A nanobody against a MarR family regulator

How does a binder grip a surface that offers little more than small side chains, bare backbone and a few nonpolar patches, with charges around the rim? That is the problem at this site on a MarR family DNA-binding transcriptional regulator from Pseudomonadota. Every structure and outcome here is a computer prediction, untested by experiment.

The target sequence is: MEAFFFGYQAFTAKPDEMLARRGLSRVHHRILFFIARYPGLSVKELLGYLGVSKQALSTPLRQLVEMRLVQSVTAEDDKRKRLLGFTAEGAKLEQALRREQARILQRVFAETGEQAVEGWLAVNRALSAGRLAGGEED

The starting nanobody is: EVQLVESGGGLVQAGGSLRLSCVASGITISNNWMAWYRQPPGNERDWVATIVRSYTRYADSVKGRFTVSRDNAKNTLYLQMNSLEPEDTATYYCWDQSSNIWGQGTLVTVSS

Folding the sequences together gives this model.
Amino acid sequence: MEAFFFGYQAFTAKPDEMLARRGLSRVHHRILFFIARYPGLSVKELLGYLGVSKQALSTPLRQLVEMRLVQSVTAEDDKRKRLLGFTAEGAKLEQALRREQARILQRVFAETGEQAVEGWLAVNRALSAGRLAGGEED
Amino acid sequence: EVQLVESGGGLVQAGGSLRLSCVASGITISNNWMAWYRQPPGNERDWVATIVRSYTRYADSVKGRFTVSRDNAKNTLYLQMNSLEPEDTATYYCWDQSSNIWGQGTLVTVSS
């Protein structure tokens, strides 16, 4: 249990610093992560992935829009359907965050070897398999 | 290596039409959030149109005249520009969100 907790803290430390310099927090990183993962993600879908209330999402999403990191388009067939994407600057920030996380993983994977990486993937897939409904994955 | 290459720009008279192409290599663009921007001479780059999955959206200044589309088999984004006006004169760029890559641009000049 301690290894998971301290490993997670180490994995997120640099991205958290990068976000904090911009007045942003981990909830903003989670928003950026899902927008990157699912092109054209709707606000409704984002709420589902985050598992938070509409009220809890509205302020951090608005902040990202006001900072010109995130943009939205309204679907022509349904004006209540907002699809989310990055600005060029938001994409640059998300890429920088991802690059820092990739650097630490690449170093750790090289140090621990392929069997450890396969075990790490198996453990994380097993932990995530109990999620409700959205579990159809590749 | 990810590349976006625009083509199809040129000189056209007001009221005319052009179709711009943006050919992608190094990535598959189906479903991606992609956009056309344009930069008029001496001005900043302005948003023109967006496509993501099957959804499209346009700047008010081009709505009804321009159509963005995508051919997944050719890995190519298109901008069909009809009823061109001198104010449409600009260098047109395509942008892909997932790679955050811009094309080199293609110049469109609309003469009166």

Numbering runs sequentially along each chain, without an antibody scheme. Each design is built from the best so far, called the reference, and compared with it.

In the starting nanobody, R57 in CDR2 rests on the target's V73, and S99 in CDR3 grazes the target's Q95. Would you keep a design with R57W and S99K, or drop it?

Keep it: predicted binding improves, and it becomes the reference. W57 covers the target's V73 and T74, while K99 finds no lasting partner. The binder's W33 also gains a hydrogen bond to the target's F86 backbone. Extra packing may help, but this comparison cannot separate the edits.

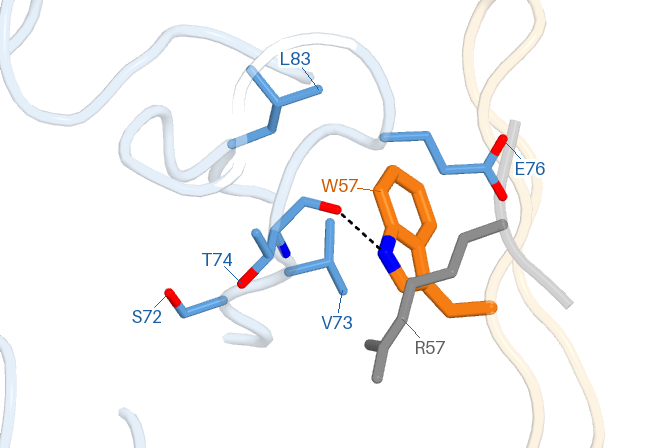
R57W beside target residues V73 and T74, with the old side chain gray, the new one orange and the target blue. These views use one predicted model apiece and draw its polar contacts as dashes; the discussion ignores those that don't recur across predictions.

Y55 in CDR2 lies against the target's A75, D77 and L83 and hydrogen bonds to D77. Is Y55E harmful or helpful?

Very harmful, the prediction says, leaving no trustworthy bound arrangement. Glutamate probably fails to replace the ring's packing and brings negative charge toward an acidic loop.

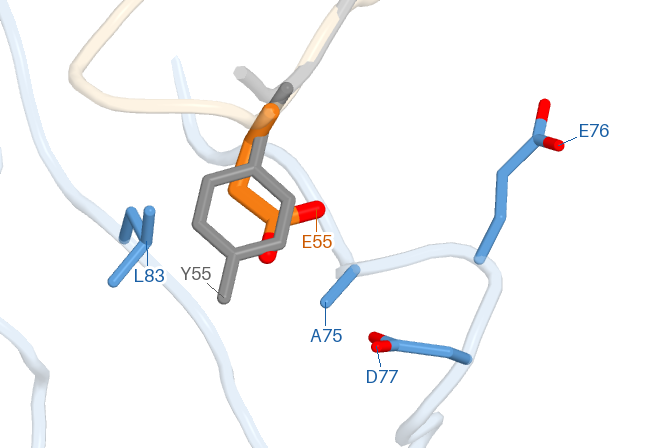
Y55E with target residues A75, E76, D77 and L83.

R53 in CDR2 hydrogen bonds to the backbone of the target's G40. True or false: R53N would outperform the reference?

False; it is predicted to fall far behind, and its placement is uncertain. Asparagine can donate hydrogen bonds too, but may lack the reach.

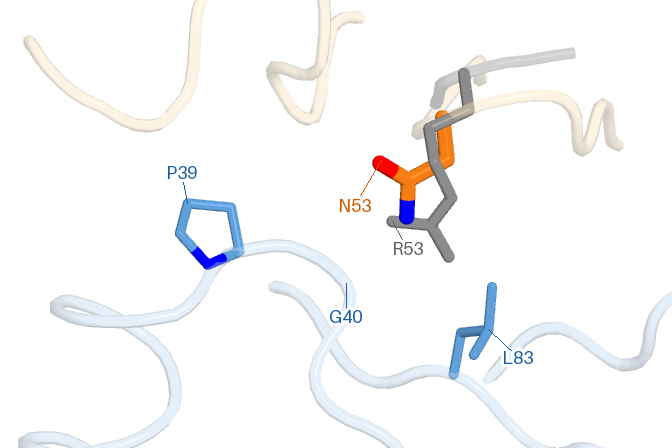
R53N near target residues P39, G40 and L83.

The binder's K99 has no stable contact with the target. Would you keep or drop K99S?

Either way, predicted binding hardly shifts, so K99 stays. Serine finds no steady partner either, which suggests that the first design owed its gain to R57W.

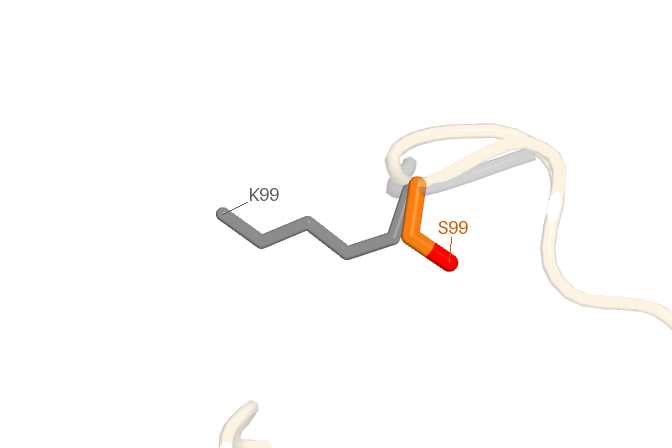
K99S, with no target residue close enough to draw.

The reference still has Y55 on the target's A75, D77 and L83, and K99 unengaged. Is combining Y55E with K99S harmful or helpful?

Harmful, in the computed complex. E55 sits near the like charge of the target's D77. S99 makes a backbone hydrogen bond to the target's Q95, but the binder's Y37 loses hold of the target's A88. Given the single edits, Y55E is the likely cause, though the contacts don't explain why this loss is milder.

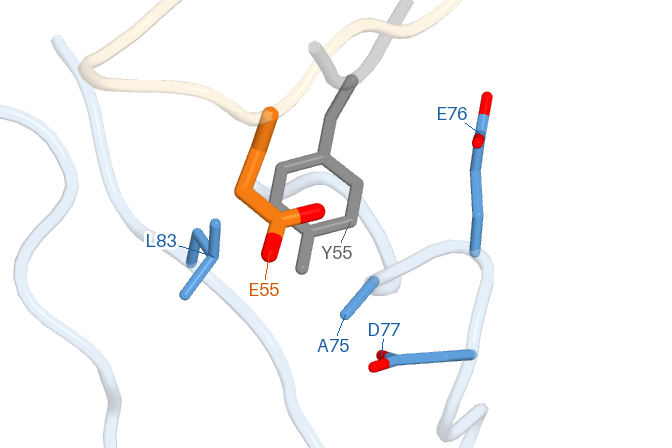
Y55E, from the paired edits, with target residues A75, D77 and L83.

W33 in CDR1 spans the target's G40, Q71, V73, L84 and G85 and bonds to its F86 backbone, while W57 covers its V73 and T74. True or false: W33D with W57F would beat the reference?

False; predicted binding is far worse, with no reliable fit. Burying a small charged group in place of a broad ring is a plausible cause, though W57F may contribute.

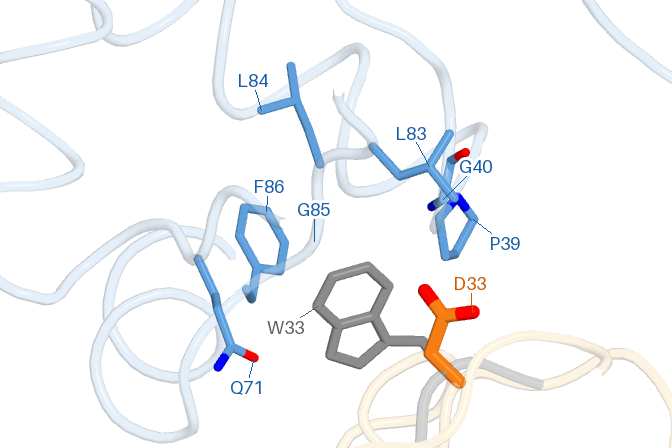
W33D laid onto the earlier design's pose, near target residues G40, Q71, L84, G85 and F86.

Q97 in CDR3 hydrogen bonds to the backbone of the target's I35 and F86 and rests against its P39 and F86. Would you keep or drop Q97F?

Drop it; predicted binding suffers badly, and the complex is poorly defined. Phenylalanine cannot replace the amide's hydrogen bonds and may be too bulky here.

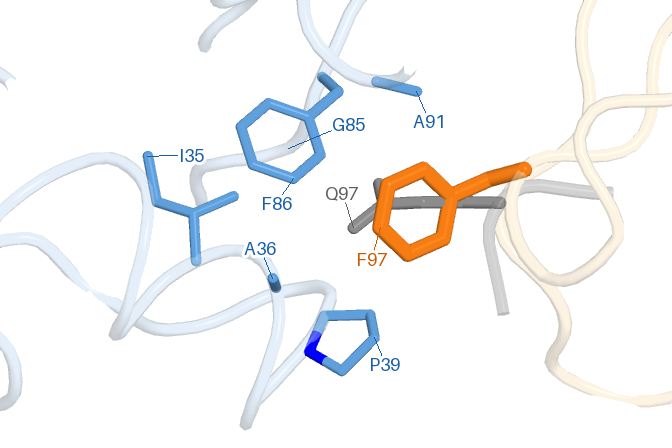
Q97F among target residues I35, P39 and F86.

The binder's R53 still donates its hydrogen bond to the target's G40 backbone. Is R53L harmful or helpful?

It is predicted to be very harmful, yielding no convincing complex. Leucine has no side-chain donor, so this failure and asparagine's together suggest a need for both length and hydrogen bonding.

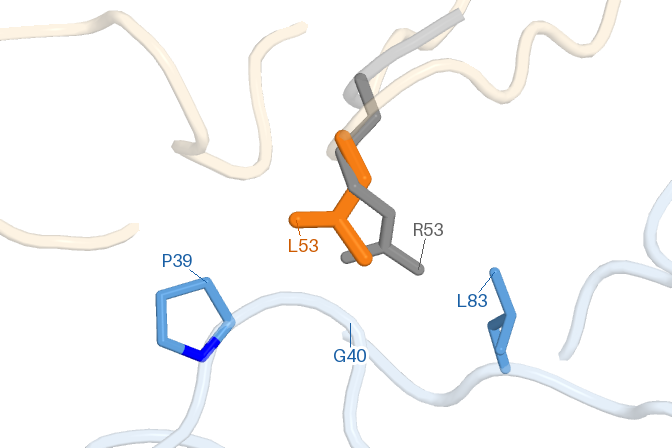
R53L near target residues P39, G40 and L83.

The binder's W33 covers the target's surface around G40, V73 and G85, and W57 lies on its V73 and T74. True or false: W33F with W57K would outperform the reference?

False; it is expected to do far worse, and its position on the target is unresolved. A smaller ring could loosen the center and lysine could pack poorly on valine, but this design cannot tell which matters.

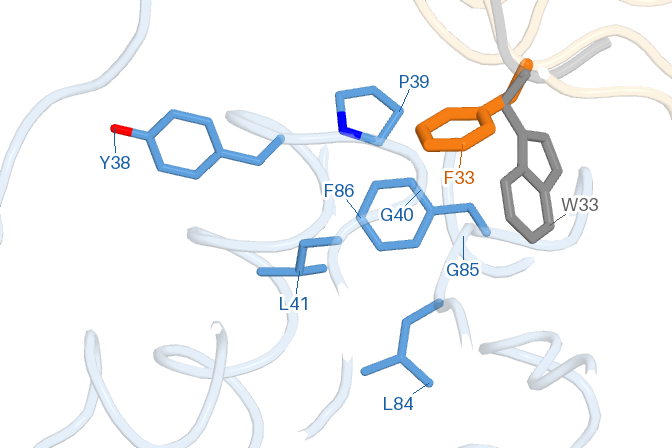
W33F laid onto the earlier design's pose, near target residues G40, L84, G85 and F86.

Starting from those same W33 and W57 contacts, would you keep or drop W33F with W57S?

Keep it; modelled binding improves, making this the reference. F33 retains the target's Q71, V73, L84 and G85 but loses G40 and the F86 bond. S57 touches the target's V73, and the binder's V52 gains contact with V73 and L83. Only position 57 differs from the previous design, so serine suits this setting much better than lysine, perhaps by letting CDR2 settle closer.

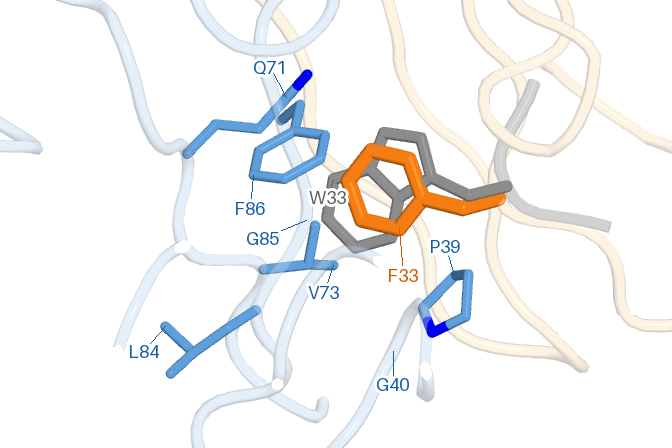
W33F with target residues Q71, V73, L84 and G85.

The binder's R53 now bonds to the target's G40 backbone and leans on its L83, near the like charge of its K81. N100 in CDR3 hydrogen bonds to the target's Q95. Is R53Y with N100G harmful or helpful?

Very harmful, by prediction. Y53 only brushes the target's G40 and L83, and G100 scarcely reaches its Q95. Losing both hydrogen bonds probably outweighs any relief from charge repulsion, though neither edit is isolated.

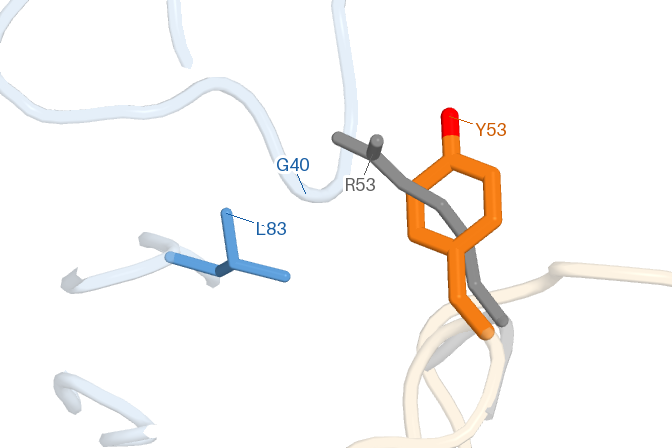
R53Y beside target residues G40 and L83.

The binder's F33 sits on the target's Q71, V73, L84 and G85. True or false: F33W would outperform the reference?

True, it is predicted to, and becomes the new reference. Tryptophan keeps those contacts and adds the target's G40 and L83, apparently filling the shallow surface better. The earlier gain from W33F with W57S therefore points to the serine.

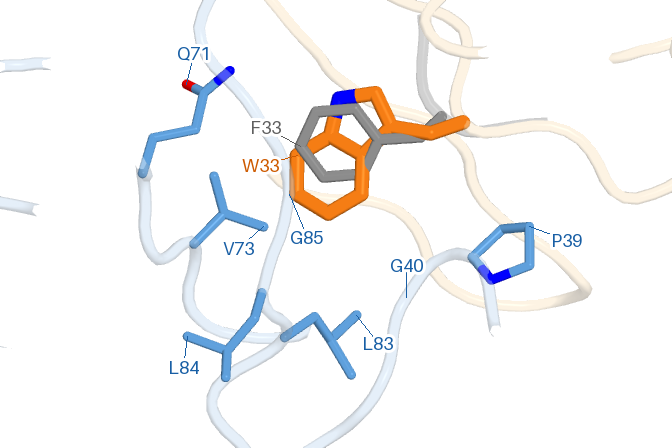
F33W with target residues G40, Q71, V73, L83, L84 and G85.

In CDR2, V52 now rests on the target's P39 and G40, and R53 hydrogen bonds to the backbone of both. Would you keep or drop V52R with R53S?

Drop it; computed binding falls sharply, with no dependable placement. An arginine one position earlier seems unable to stand in for R53, although losing valine's packing may also matter.

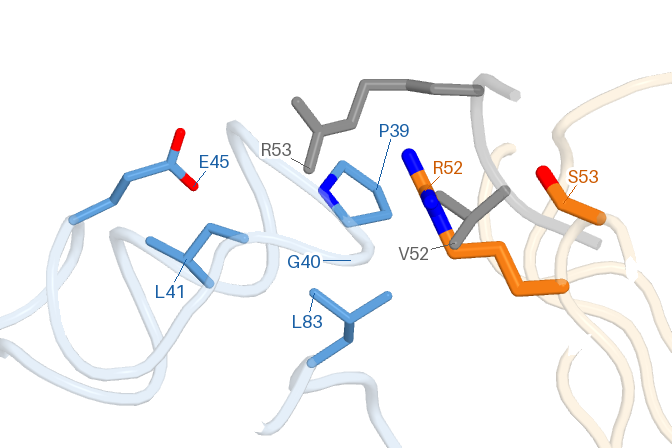
V52R and R53S near target residues P39, G40 and E45.

Y58 in CDR2 lies against the target's E76, while Q97 contacts its G85 and F86 and bonds to the F86 backbone. Is Y58H with Q97F harmful or helpful?

Predicted to be very harmful, with the bound arrangement again in doubt. Q97F did similar damage alone, so little can be concluded about Y58H.

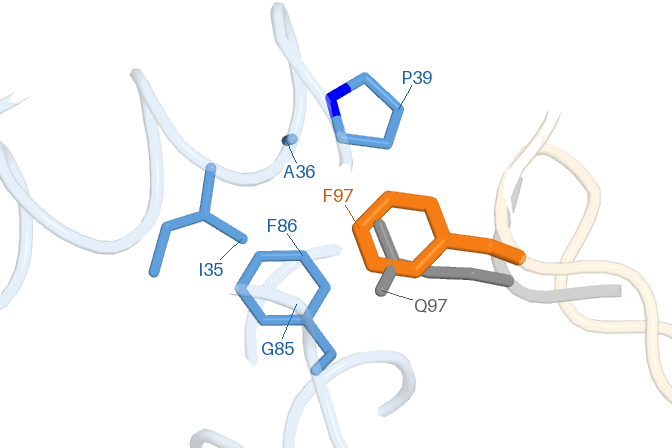
Q97F near target residues I35, P39, G85 and F86.

The binder's S57 touches the target's V73 and hydrogen bonds to its T74 backbone. True or false: S57A would beat the reference?

True; predicted binding improves, and the edit carries forward. A57 keeps the V73 contact without the hydrogen bond, and the binder's W33 loses contact with the target's Q71. The contacts don't explain the gain, though a methyl group may suit valine better than a hydroxyl that must shed water.

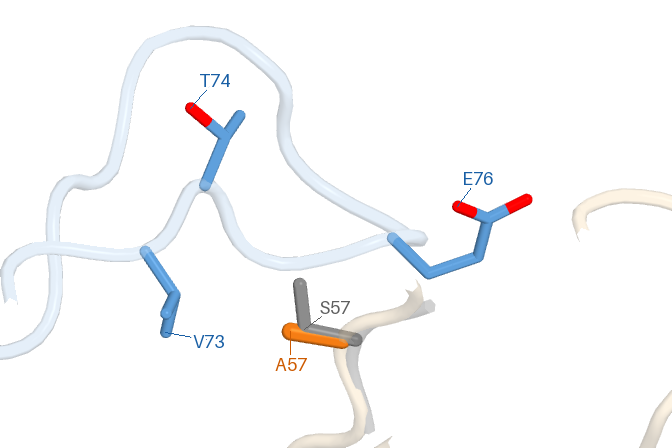
S57A beside target residues V73, T74 and E76.

In CDR3, S98 grazes the target's Q95, and K99 bonds to it through the binder's backbone. Would you keep or drop S98K with K99H?

Either way; predicted binding is about the same, and the reference stands. K98 still only skims Q95 and H99 keeps the backbone bond, so these side chains seem to matter little.

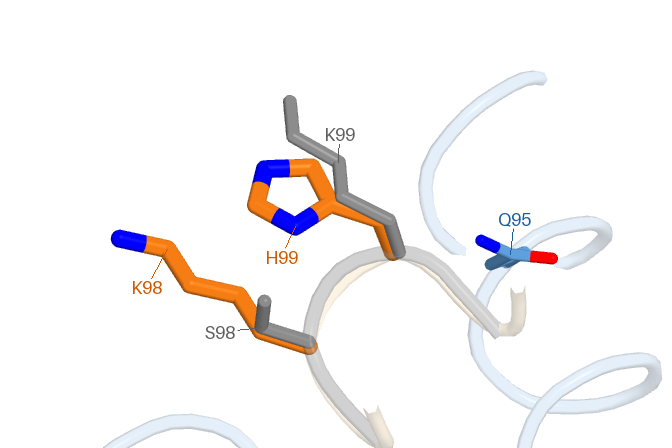
S98K and K99H near the target's Q95.

The best design overall is the one made by S57A. It differs from the start only by R57A and S99K, yet is predicted to bind far better, with a confidently modelled interface.

Its sequence is: EVQLVESGGGLVQAGGSLRLSCVASGITISNNWMAWYRQPPGNERDWVATIVRSYTAYADSVKGRFTVSRDNAKNTLYLQMNSLEPEDTATYYCWDQSKNIWGQGTLVTVSS

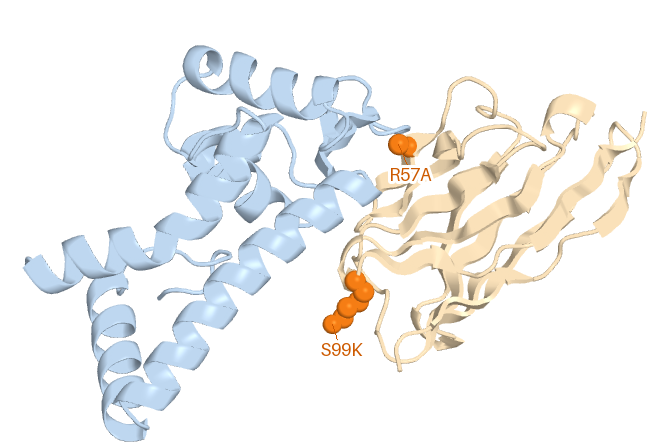
The final complex, with the target pale blue, the binder pale orange and side chains that differ from the start as orange spheres.

What does this target want from a binder? The predictions favor a broad ring at binder position 33, with tryptophan ahead of phenylalanine, over the target's G40, V73 and L83 to G85. They favor long polar side chains that reach the target's backbone: R53 at P39 and G40, with a salt bridge to E45 in the final model, and Q97 at F86. The binder's Y55 supplies a ring against the target's K81 and L83, and position 57 does best with a small side chain on V73, alanine above all. The binder's W95, N100 and W102 add contacts around the target's A88, though none was edited alone, while positions 98 and 99 appear tolerant.

The predictions argue against replacing the binder's R53, putting phenylalanine at 97, or placing an acid at 55 near the target's D77. Aspartate at 33 and lysine at 57 also look unfavorable, although each appeared only alongside another edit.